This site asks a binder to solve two chemical problems at once. Exposed leucine and phenylalanine side chains lie among arginines, a lysine and threonines, so covering the greasy surface risks taking water away from polar groups that then need new partners. The target is the putative regulatory protein DCG85_01220 from Eubacteriales, and the binder is an antibody Fv. All structures and binding effects here are computed, not measured.

Target sequence: MSFLLHIGFNNFVNKDKIISILTPDSAPVKRMIASARESGKIIDATLGRKTKSVIVCENDSIVLAALTPETIAQRAEEMENG

Starting Fv: VH: QVQLVESGGGVVQPGGSLRLSCAASGFTFSDYSMHWVRQVPGKGLEWVAIILWKENRKYYADSVQGRFTISRDNSKKTLFLRMNSLRAEDTAVYYCAKEAKDGNPFDYWGQGTLVTVSS VL: DIQMTQSPSTLSASVGDRVTITCRASQGVEDDLAWYQQKPGKAPKLLIYKASSLQSGVPSRFSGSGSGTEFTLTITSLQPEDFATYYCQQGLDEYTFGQGTKVEIK

A model of the two together, with the target as the first chain:
């Protein structure tokens, strides 16, 4: 079965390994990003665009995406229905 | 004033190679991602490749993956496209395009350079 | 993979007319939609970015609206210099252009 969720520019995440999909706007999320960057756990999938989502994965990796959480959720829903 | 000037187009046989250049001025070149976009004469536009301003990461349209290489020289403010294994369907006007600061859209374009791939 | 479909493909209009061009995306592109004008032998020129923001130096008779999958470019009171081909472009997921809408003099 395919569990790969498309997050832009042929980047994919395993849908079943996602813990949360967050906006980057709050101070706690910004601190989490900064900490992950210092420890080398950031995967930047934005292609230099504004980060709109912070994807927290089971393996402690944080994936930055230039899609909103709503768009990612909608794509995940479409995988379930199709 | 932003200017982008492409050069290096011409006529080449299938399987041949060309290298396009784009001279940039009027902005801090190293701060912006740069693109190639092409247009078959009388037809629509097709994105070809991006090179990011940060870390020199590169992405290509499927139609050119493995055959084209985008590169940049920030000290010379120049963008390049090396095209190998050229095919008839690569015939187009090739535009150099500057990405806006937030990524999209293409806010400035060069005049284009014509590449013709024919026997 | 996001397809952009413009309608109409060709539009005949007179100077002074109100012109509306529609662009539909096969998947949601948020507000990451731009409109370009292209005249024969020239590079495209950016008109609208982020669906509705007017690029500097573009006349206010141009406006854009929409979000998600459906977008509209409107020209109020068409001028002689507005006869051109117009393209929409999404940049959310790769970069895809509509097939273009040619605006011709009636």
């Amino acid at each position: 079965m395919s569990f790969l969720l498309h997050i832009g520019f042929n980047n994919f995440v395993n849908k079943d390994k996602i813990i949360s999909i967050l906006t980057p706007d709050s101070a706690p999320v910004k601190r989490m990003i900064a900490s992950a960057r210092e420890s080398g756990k950031i995967i930047d999938a934005t292609l230099g665009r504004k980060t709109k989502s912070v994807i927290v994965c089971e393996n402690d990796s944080i994936v930055l995406a230039a899609l909103t959480p709503e768009t990612i959720a909608q794509r995940a829903e479409e995988m379930e229905n199709g | 004033q932003v200017q982008l000037v492409e050069s290096g187009g011409g006529v080449v046989q299938p399987g041949g190679s060309l290298r396009l250049s784009c001279a940039a001025s009027g902005f801090t070149f190293s701060d912006y991602s740069m693109h190639w976009v092409r247009q078959v004469p009388g037809k629509g536009l097709e994105w070809v490749a991006i090179i990011l301003w940060k870390e020199n990461r590169k992405y290509y349209a499927d139609s050119v993956q493995g055959r084209f290489t985008i590169s940049r020289d920030n000290s010379k403010k120049t963008l390049f496209l090396r095209m190998n294994s050229l095919r008839a369907e690569d015939t187009a006007v090739y535009y150099c395009a500057k990405e806006a600061k937030d990524g999209n859209p293409f806010d400035y374009w060069g005049q284009g350079t014509l590449v013709t791939v024919s026997s | 993979d996001i397809q952009m479909t413009q309608s109409p493909s060709t539009l005949s209009a007179s100077v002074g007319d109100r012109v509306t061009i529609t662009c539909r995306a096969s998947q949601g592109v948020e507000d990451d939609l731009a409109w370009y004008q292209q005249k024969p032998g020239k590079a495209p020129k950016l008109l609208i970015y982020k669906a509705s923001s007017l690029q500097s130096g573009v006349p206010s008779r141009f406006s854009g609206s929409g979000s998600g999958t459906e977008f509209t470019l409107t020209i109020t009171s068409l001028q002689p210099e507005d006869f051109a081909t117009y393209y929409c472009q999404q940049g959310l997921d790769e970069y895809t252009f509509g097939q273009g809408t040619k605006v011709e003099i009636k």

H: and L: mark the binder's heavy and light chains, numbered sequentially, and residues without a prefix belong to the target. Each step edits the template, the best design so far.

## Step 1: H:R57K+H:G103S+L:E94F

H:R57 in CDR-H2 grazes D44, H:G103 in CDR-H3 has no lasting contact, and L:E94 in CDR-L3 rests against F9. Is this variant a downgrade from the starting design?

No, it is a predicted upgrade and becomes the template. Neither new heavy-chain residue engages the target, while L:F94 lies against F9, which L:Y95 releases. An aromatic ring plausibly suits F9 better than a carboxylate does, though the three edits share the result.

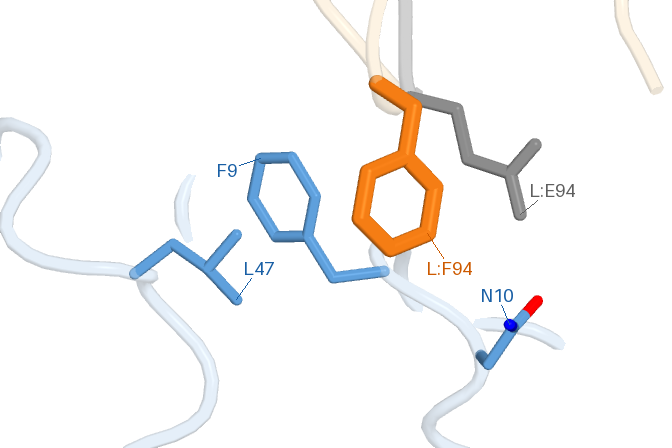
L:E94F is shown near F9, N10 and L47, with the old side chain gray, the new one orange and target residues blue. Throughout, dashed lines are the polar contacts of just the one model drawn; the description keeps to bonds found in a majority of the models.

## Step 2: H:L52E+L:G91Q

H:L52 in CDR-H2 leans on L47, and the backbone of L:G91 in CDR-L3 hydrogen-bonds to R49. What do these edits do to affinity?

Nothing meaningful is predicted, so the template stays. Both contacts survive, as H:I50 reaches L47, H:W53 bonds to the G48 backbone and H:K54 pairs with D44. The cost of placing a charge against leucine may offset these gains.

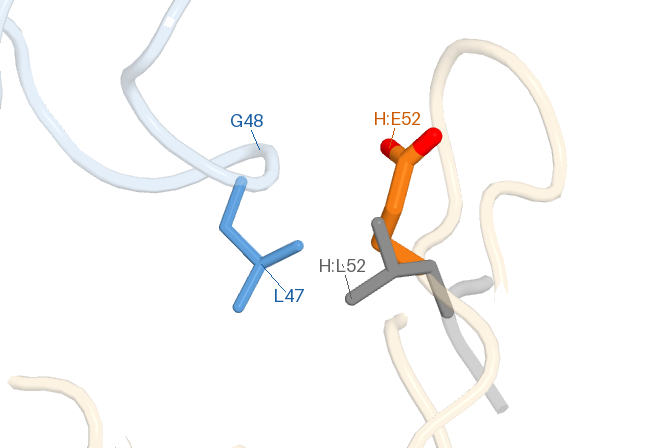
H:L52E is shown beside L47 and G48.

## Step 3: H:S33D+L:D32E

H:S33 in CDR-H1 has no regular partner, and L:D32 in CDR-L1 only brushes R49. Would you call the edited Fv a stronger or weaker binder?

Stronger, by prediction, and both edits carry forward. H:D33 forms a salt bridge with R49 and L:E32 with K52, although R49 loses its bond to L:G91 and its packing with L:Y95. Pairing the target's positive charges probably outweighs those losses.

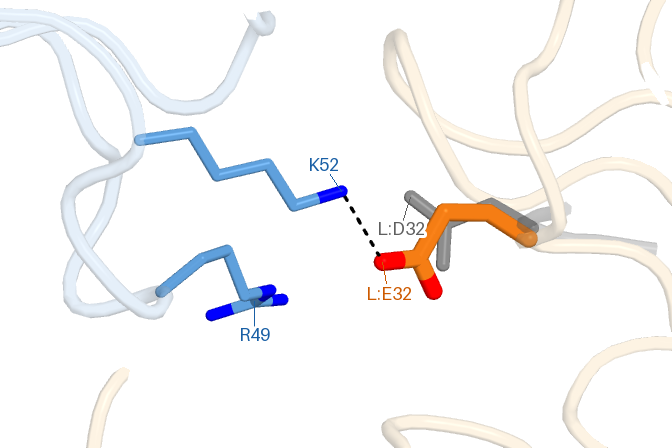
L:D32E is shown with R49 and K52.

## Step 4: H:I50Y+L:L92M

H:I50 in CDR-H2 skims R49, while L:L92 in CDR-L3 sits against L67. Which word fits this variant's binding, stronger or weaker?

Weaker, by a large predicted margin. H:Y50 meets L47 and L:M92 still meets L67, but the H:D33 bridge to R49 disappears. The bulky tyrosine may disturb that pairing, and flexible methionine could also contribute.

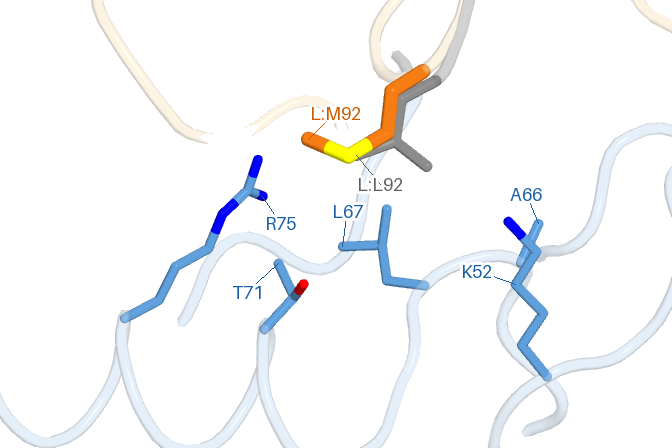
L:L92M is shown among K52, A66, L67, T71 and R75.

## Step 5: H:N104Y+L:L92I

H:N104 in CDR-H3 lies at the fringe of R49, and L:L92 contacts L67. What verdict describes the predicted effect on binding?

Decline. H:Y104 finds no stable partner, and L:I92 keeps the L67 contact. The contacts change too little to explain the loss.

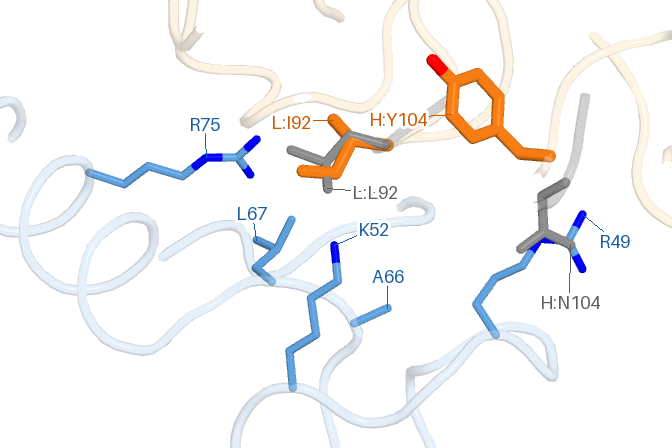
L:L92I and H:N104Y are shown with R49, K52, A66, L67 and R75.

## Step 6: H:N104I+L:F94E

H:N104 grazes R49, and in this template L:F94 spans F9 and L47. What is your call: keep, cut or indifferent?

Cut, since predicted binding worsens sharply. H:I104 makes no lasting contact, and L:E94 touches F9 without L47, while L:Y95 returns to F9. This supports a preference for phenylalanine over glutamate here, although the heavy-chain edit may also cost something.

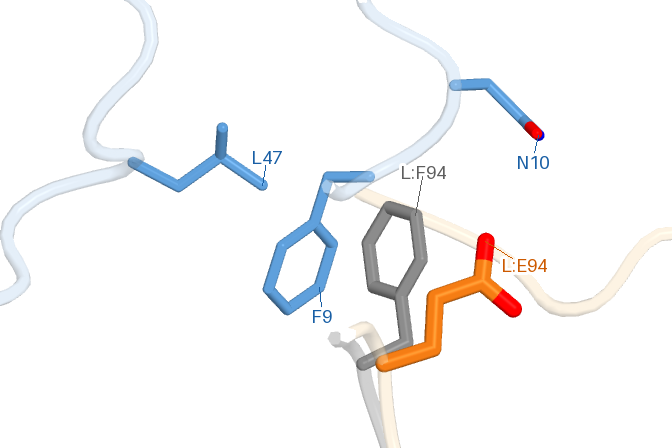
L:F94E is shown near F9, N10 and L47.

## Step 7: L:Q27H+L:L92G

L:Q27 in CDR-L1 just reaches R75, and L:L92 covers L67. Should this variant count as a downgrade?

Yes, a large predicted downgrade. L:H27 has no consistent contact, and L:G92 merely brushes F9 and L67, though L:E30 now meets L67. Glycine likely gives up hydrophobic burial and loosens the loop.

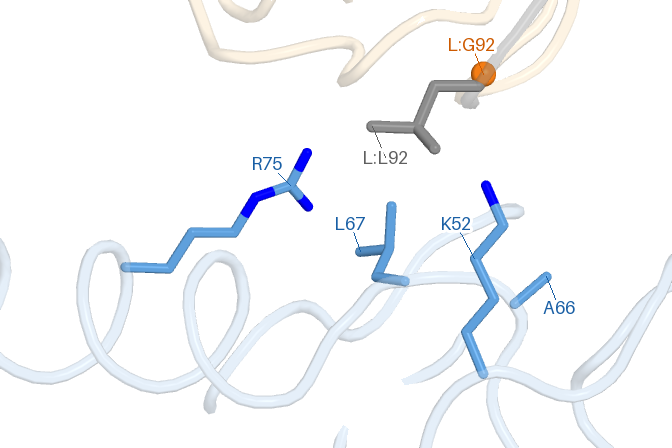
L:L92G is shown with K52, A66, L67 and R75.

## Step 8: H:I50W+L:D93P

H:I50 skims R49. L:D93 in CDR-L3 lies against G8, hydrogen-bonds to the F9 backbone and forms a salt bridge with R75. What happens to affinity when both are replaced?

It is predicted to fall steeply. The variant has no reliable modelled placement, so its contacts cannot be read. Proline removes the carboxylate and constrains the backbone, while tryptophan adds considerable bulk, and either could be responsible.

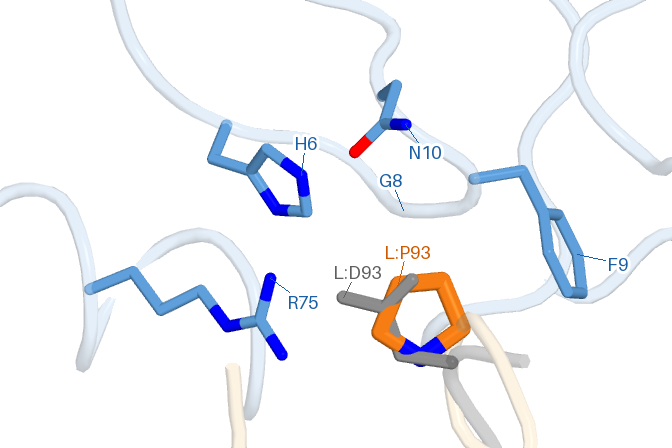
L:D93P, overlaid on the template's pose, is shown with H6, G8, F9, N10 and R75.

## Step 9: H:E99K+H:N104E+L:D93M

H:E99 in CDR-H3 pairs with R49, H:N104 grazes it, and L:D93 engages G8, F9 and R75. Would the result be a stronger or weaker binder?

Weaker, as computed. H:E104 bridges to R49, L:M93 nestles against H6, G8, L67 and R75, and the light-chain backbone gains bonds to R49 and R75. However, H:K99 has no partner, H:D33 loses its bridge, and the polar bonds of L:D93 vanish. The new contacts apparently cannot repay the loss of well-placed acids.

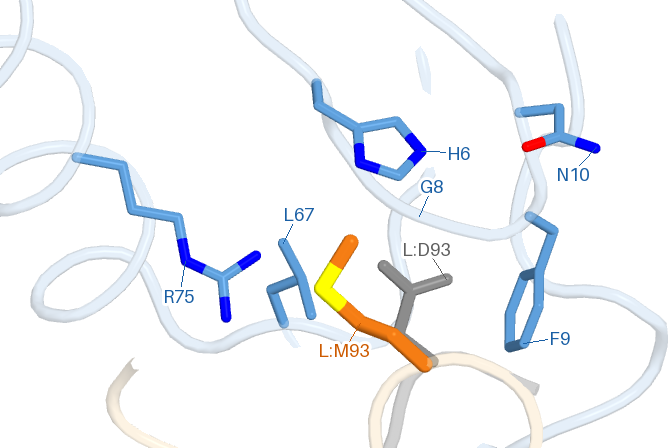
L:D93M is shown among H6, G8, F9, N10, L67 and R75.

## Step 10: L:D93E+L:F94L

L:D93 meets G8, the F9 backbone and R75, and L:F94 touches F9 and L47. Pick the word for this pair of edits: stronger or weaker?

Weaker is the prediction. L:E93 preserves the aspartate's interactions and also presses against F9, whereas L:L94 holds F9 but misses L47. Losing the broad ring is a plausible cause, though the longer acid may also fit less comfortably.

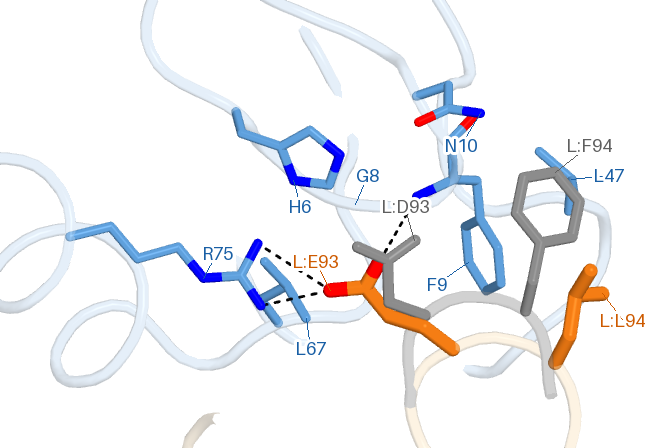
L:D93E and L:F94L are shown with H6, G8, F9, L47, L67 and R75.

## Step 11: H:L52W+H:N104W

H:L52 rests on L47, and H:N104 lightly touches R49. What follows from making both tryptophan?

Decline, and the predicted drop is large. H:W52 shifts to G48 and H:W104 lies against R49, which regains its L:G91 bond but loses its bridges to H:D33 and H:E99. L:F94 also leaves L47. The big rings probably crowd the arginine away from its acids.

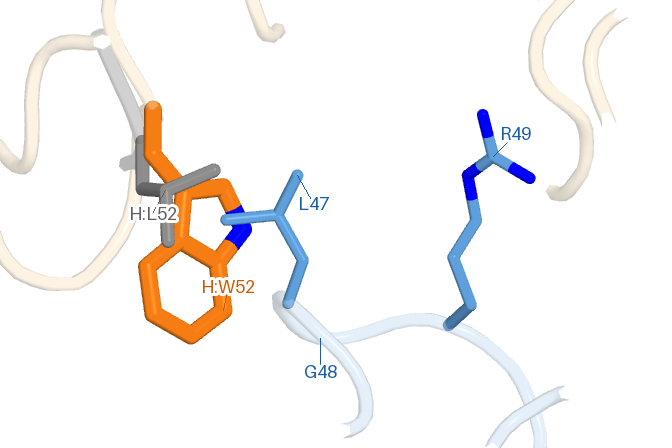
H:L52W is shown beside L47, G48 and R49.

## Step 12: L:E30R+L:E32V

Both CDR-L1 glutamates form salt bridges with K52. L:E30 also sits against T68 and hydrogen-bonds to its backbone, its side chain and T71. Keep, cut or indifferent?

Cut, because predicted binding is far worse. No trustworthy bound arrangement emerges. The likely trouble is that K52 loses its acidic partners and faces a positive charge instead.

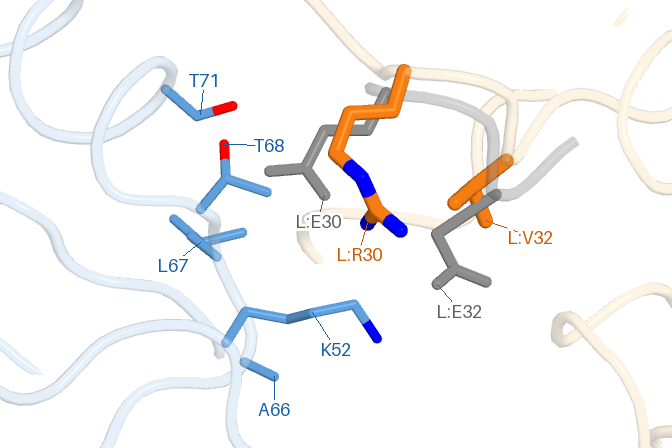
L:E30R and L:E32V are shown with K52, A66, L67, T68 and T71.

## Step 13: H:W53K+L:Y95P

H:W53 in CDR-H2 has no persistent contact, and L:Y95 in CDR-L3 hydrogen-bonds to R49. Is replacing them a downgrade?

No, it is a predicted upgrade and the new template. Neither H:K53 nor L:P95 steadily touches the target, so the contacts do not explain the gain. Proline might favor a useful CDR-L3 shape, but its effect is not separated from the lysine's.

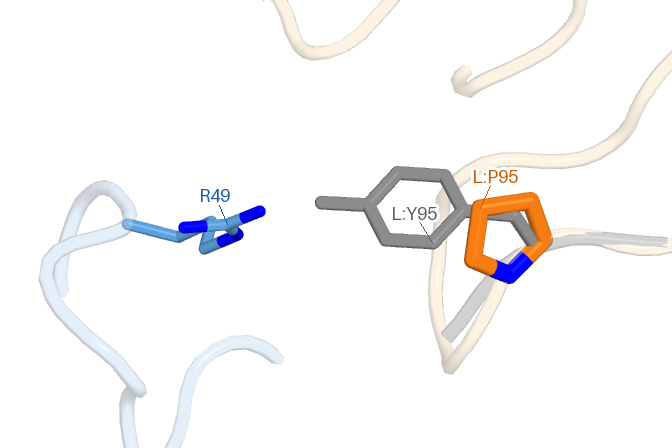
L:Y95P is shown with R49.

## Step 14: H:L52Y+L:G28A+L:F94L

H:L52 contacts L47, L:G28 in CDR-L1 has no fixed partner, and L:F94 spans F9 and L47. What do these edits do to affinity?

They lower it greatly in the prediction. H:Y52 retains L47, the L:A28 backbone bonds to R75, and L:E30 reaches L67, but L:L94 again misses L47. As in step 10, the missing phenylalanine is a suspect, here possibly compounded by the bulk of H:Y52.

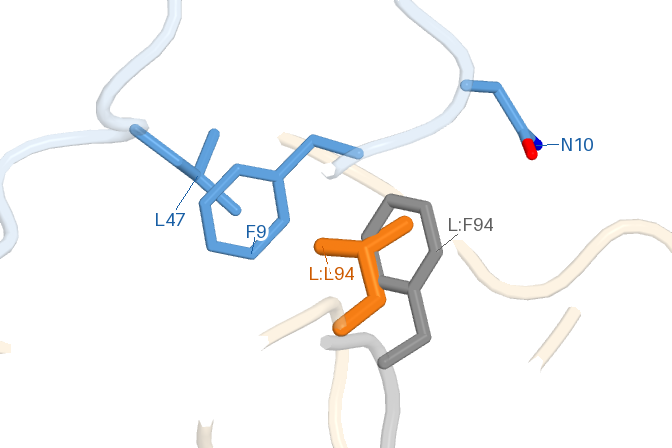
L:F94L is shown near F9, N10 and L47.

## Step 15: H:Y59R+L:G91Y

H:Y59 in CDR-H2 lies against L47, while L:G91 now lacks a stable contact. Would you expect a stronger or weaker binder?

Stronger, as modelled, and the template takes both edits. H:R59 keeps L47, and L:Y91 has no steady partner. Elsewhere, H:K57 settles against L47, H:N104 closes on R49, and L:K50 no longer sits near K52. The benefit may be indirect, through snugger packing and less charge repulsion.

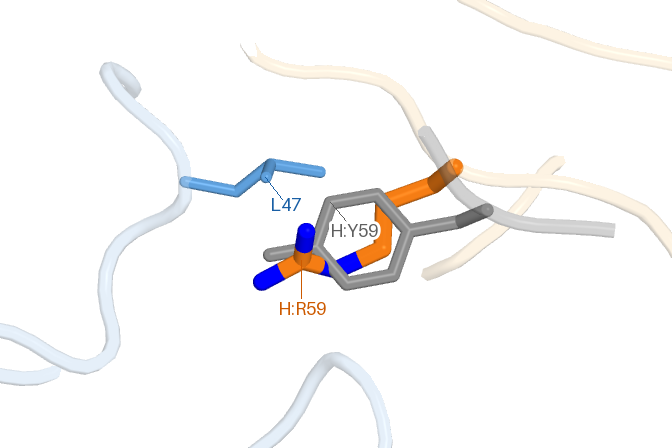
H:Y59R is shown beside L47.

## Step 16: H:R59I+H:N104I+L:F94R

H:R59 touches L47, H:N104 rests against R49, and L:F94 meets F9. Which word applies after these edits, stronger or weaker?

Much weaker, by prediction. H:I59 contacts F9 and L47, L:R94 stays on F9, and H:S103 meets R49 as H:I104 disengages. H:K57 leaves L47, and L:D93 trades its packing with F9 for a bond to H6. A charge beside F9 and isoleucine at H:104 both echo step 6, so either may be at fault.

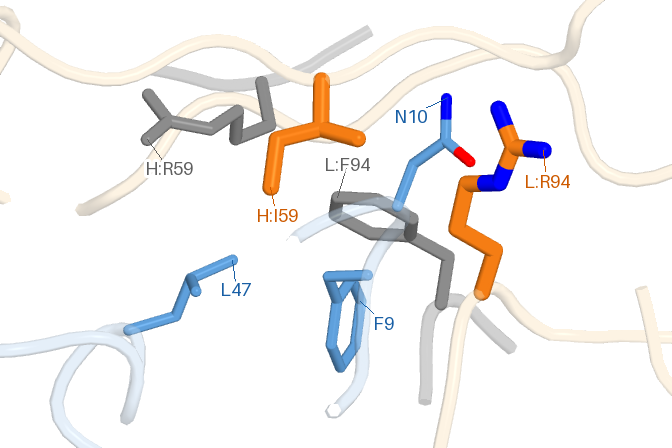
L:F94R and H:R59I are shown with F9, N10 and L47.

## The resulting design

The best design is the step 15 template, which combines the edits of steps 1, 3, 13 and 15 and is predicted to bind far better than the start.

Final Fv: VH: QVQLVESGGGVVQPGGSLRLSCAASGFTFSDYDMHWVRQVPGKGLEWVAIILKKENKKRYADSVQGRFTISRDNSKKTLFLRMNSLRAEDTAVYYCAKEAKDSNPFDYWGQGTLVTVSS VL: DIQMTQSPSTLSASVGDRVTITCRASQGVEDELAWYQQKPGKAPKLLIYKASSLQSGVPSRFSGSGSGTEFTLTITSLQPEDFATYYCQQYLDFPTFGQGTKVEIK

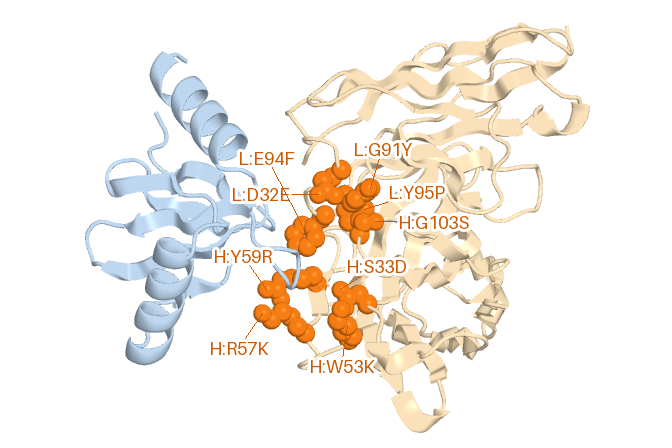
The whole final complex is shown with the target pale blue, the binder pale orange and side chains that differ from the start as orange spheres.

The predictions favor acids facing the target's positive charges: H:D33 and H:E99 at R49, and L:E30 and L:E32 at K52, with L:E30 also bonding to T68 and T71. In CDR-L3 they favor leucine at L:92 against L67, aspartate at L:93 along G8 and the F9 backbone, and phenylalanine at L:94 against F9. L47 is covered by H:L52, H:K57 and H:R59, presumably through their aliphatic carbons, while the compact H:N104 sits beside R49.

The predictions disfavor variants that remove or reverse those acids, put large aromatics at H:50, H:52 or H:104, or replace L:L92 or L:F94, even with another hydrophobic residue. Because every edit comes with others, each preference at a single position remains an inference.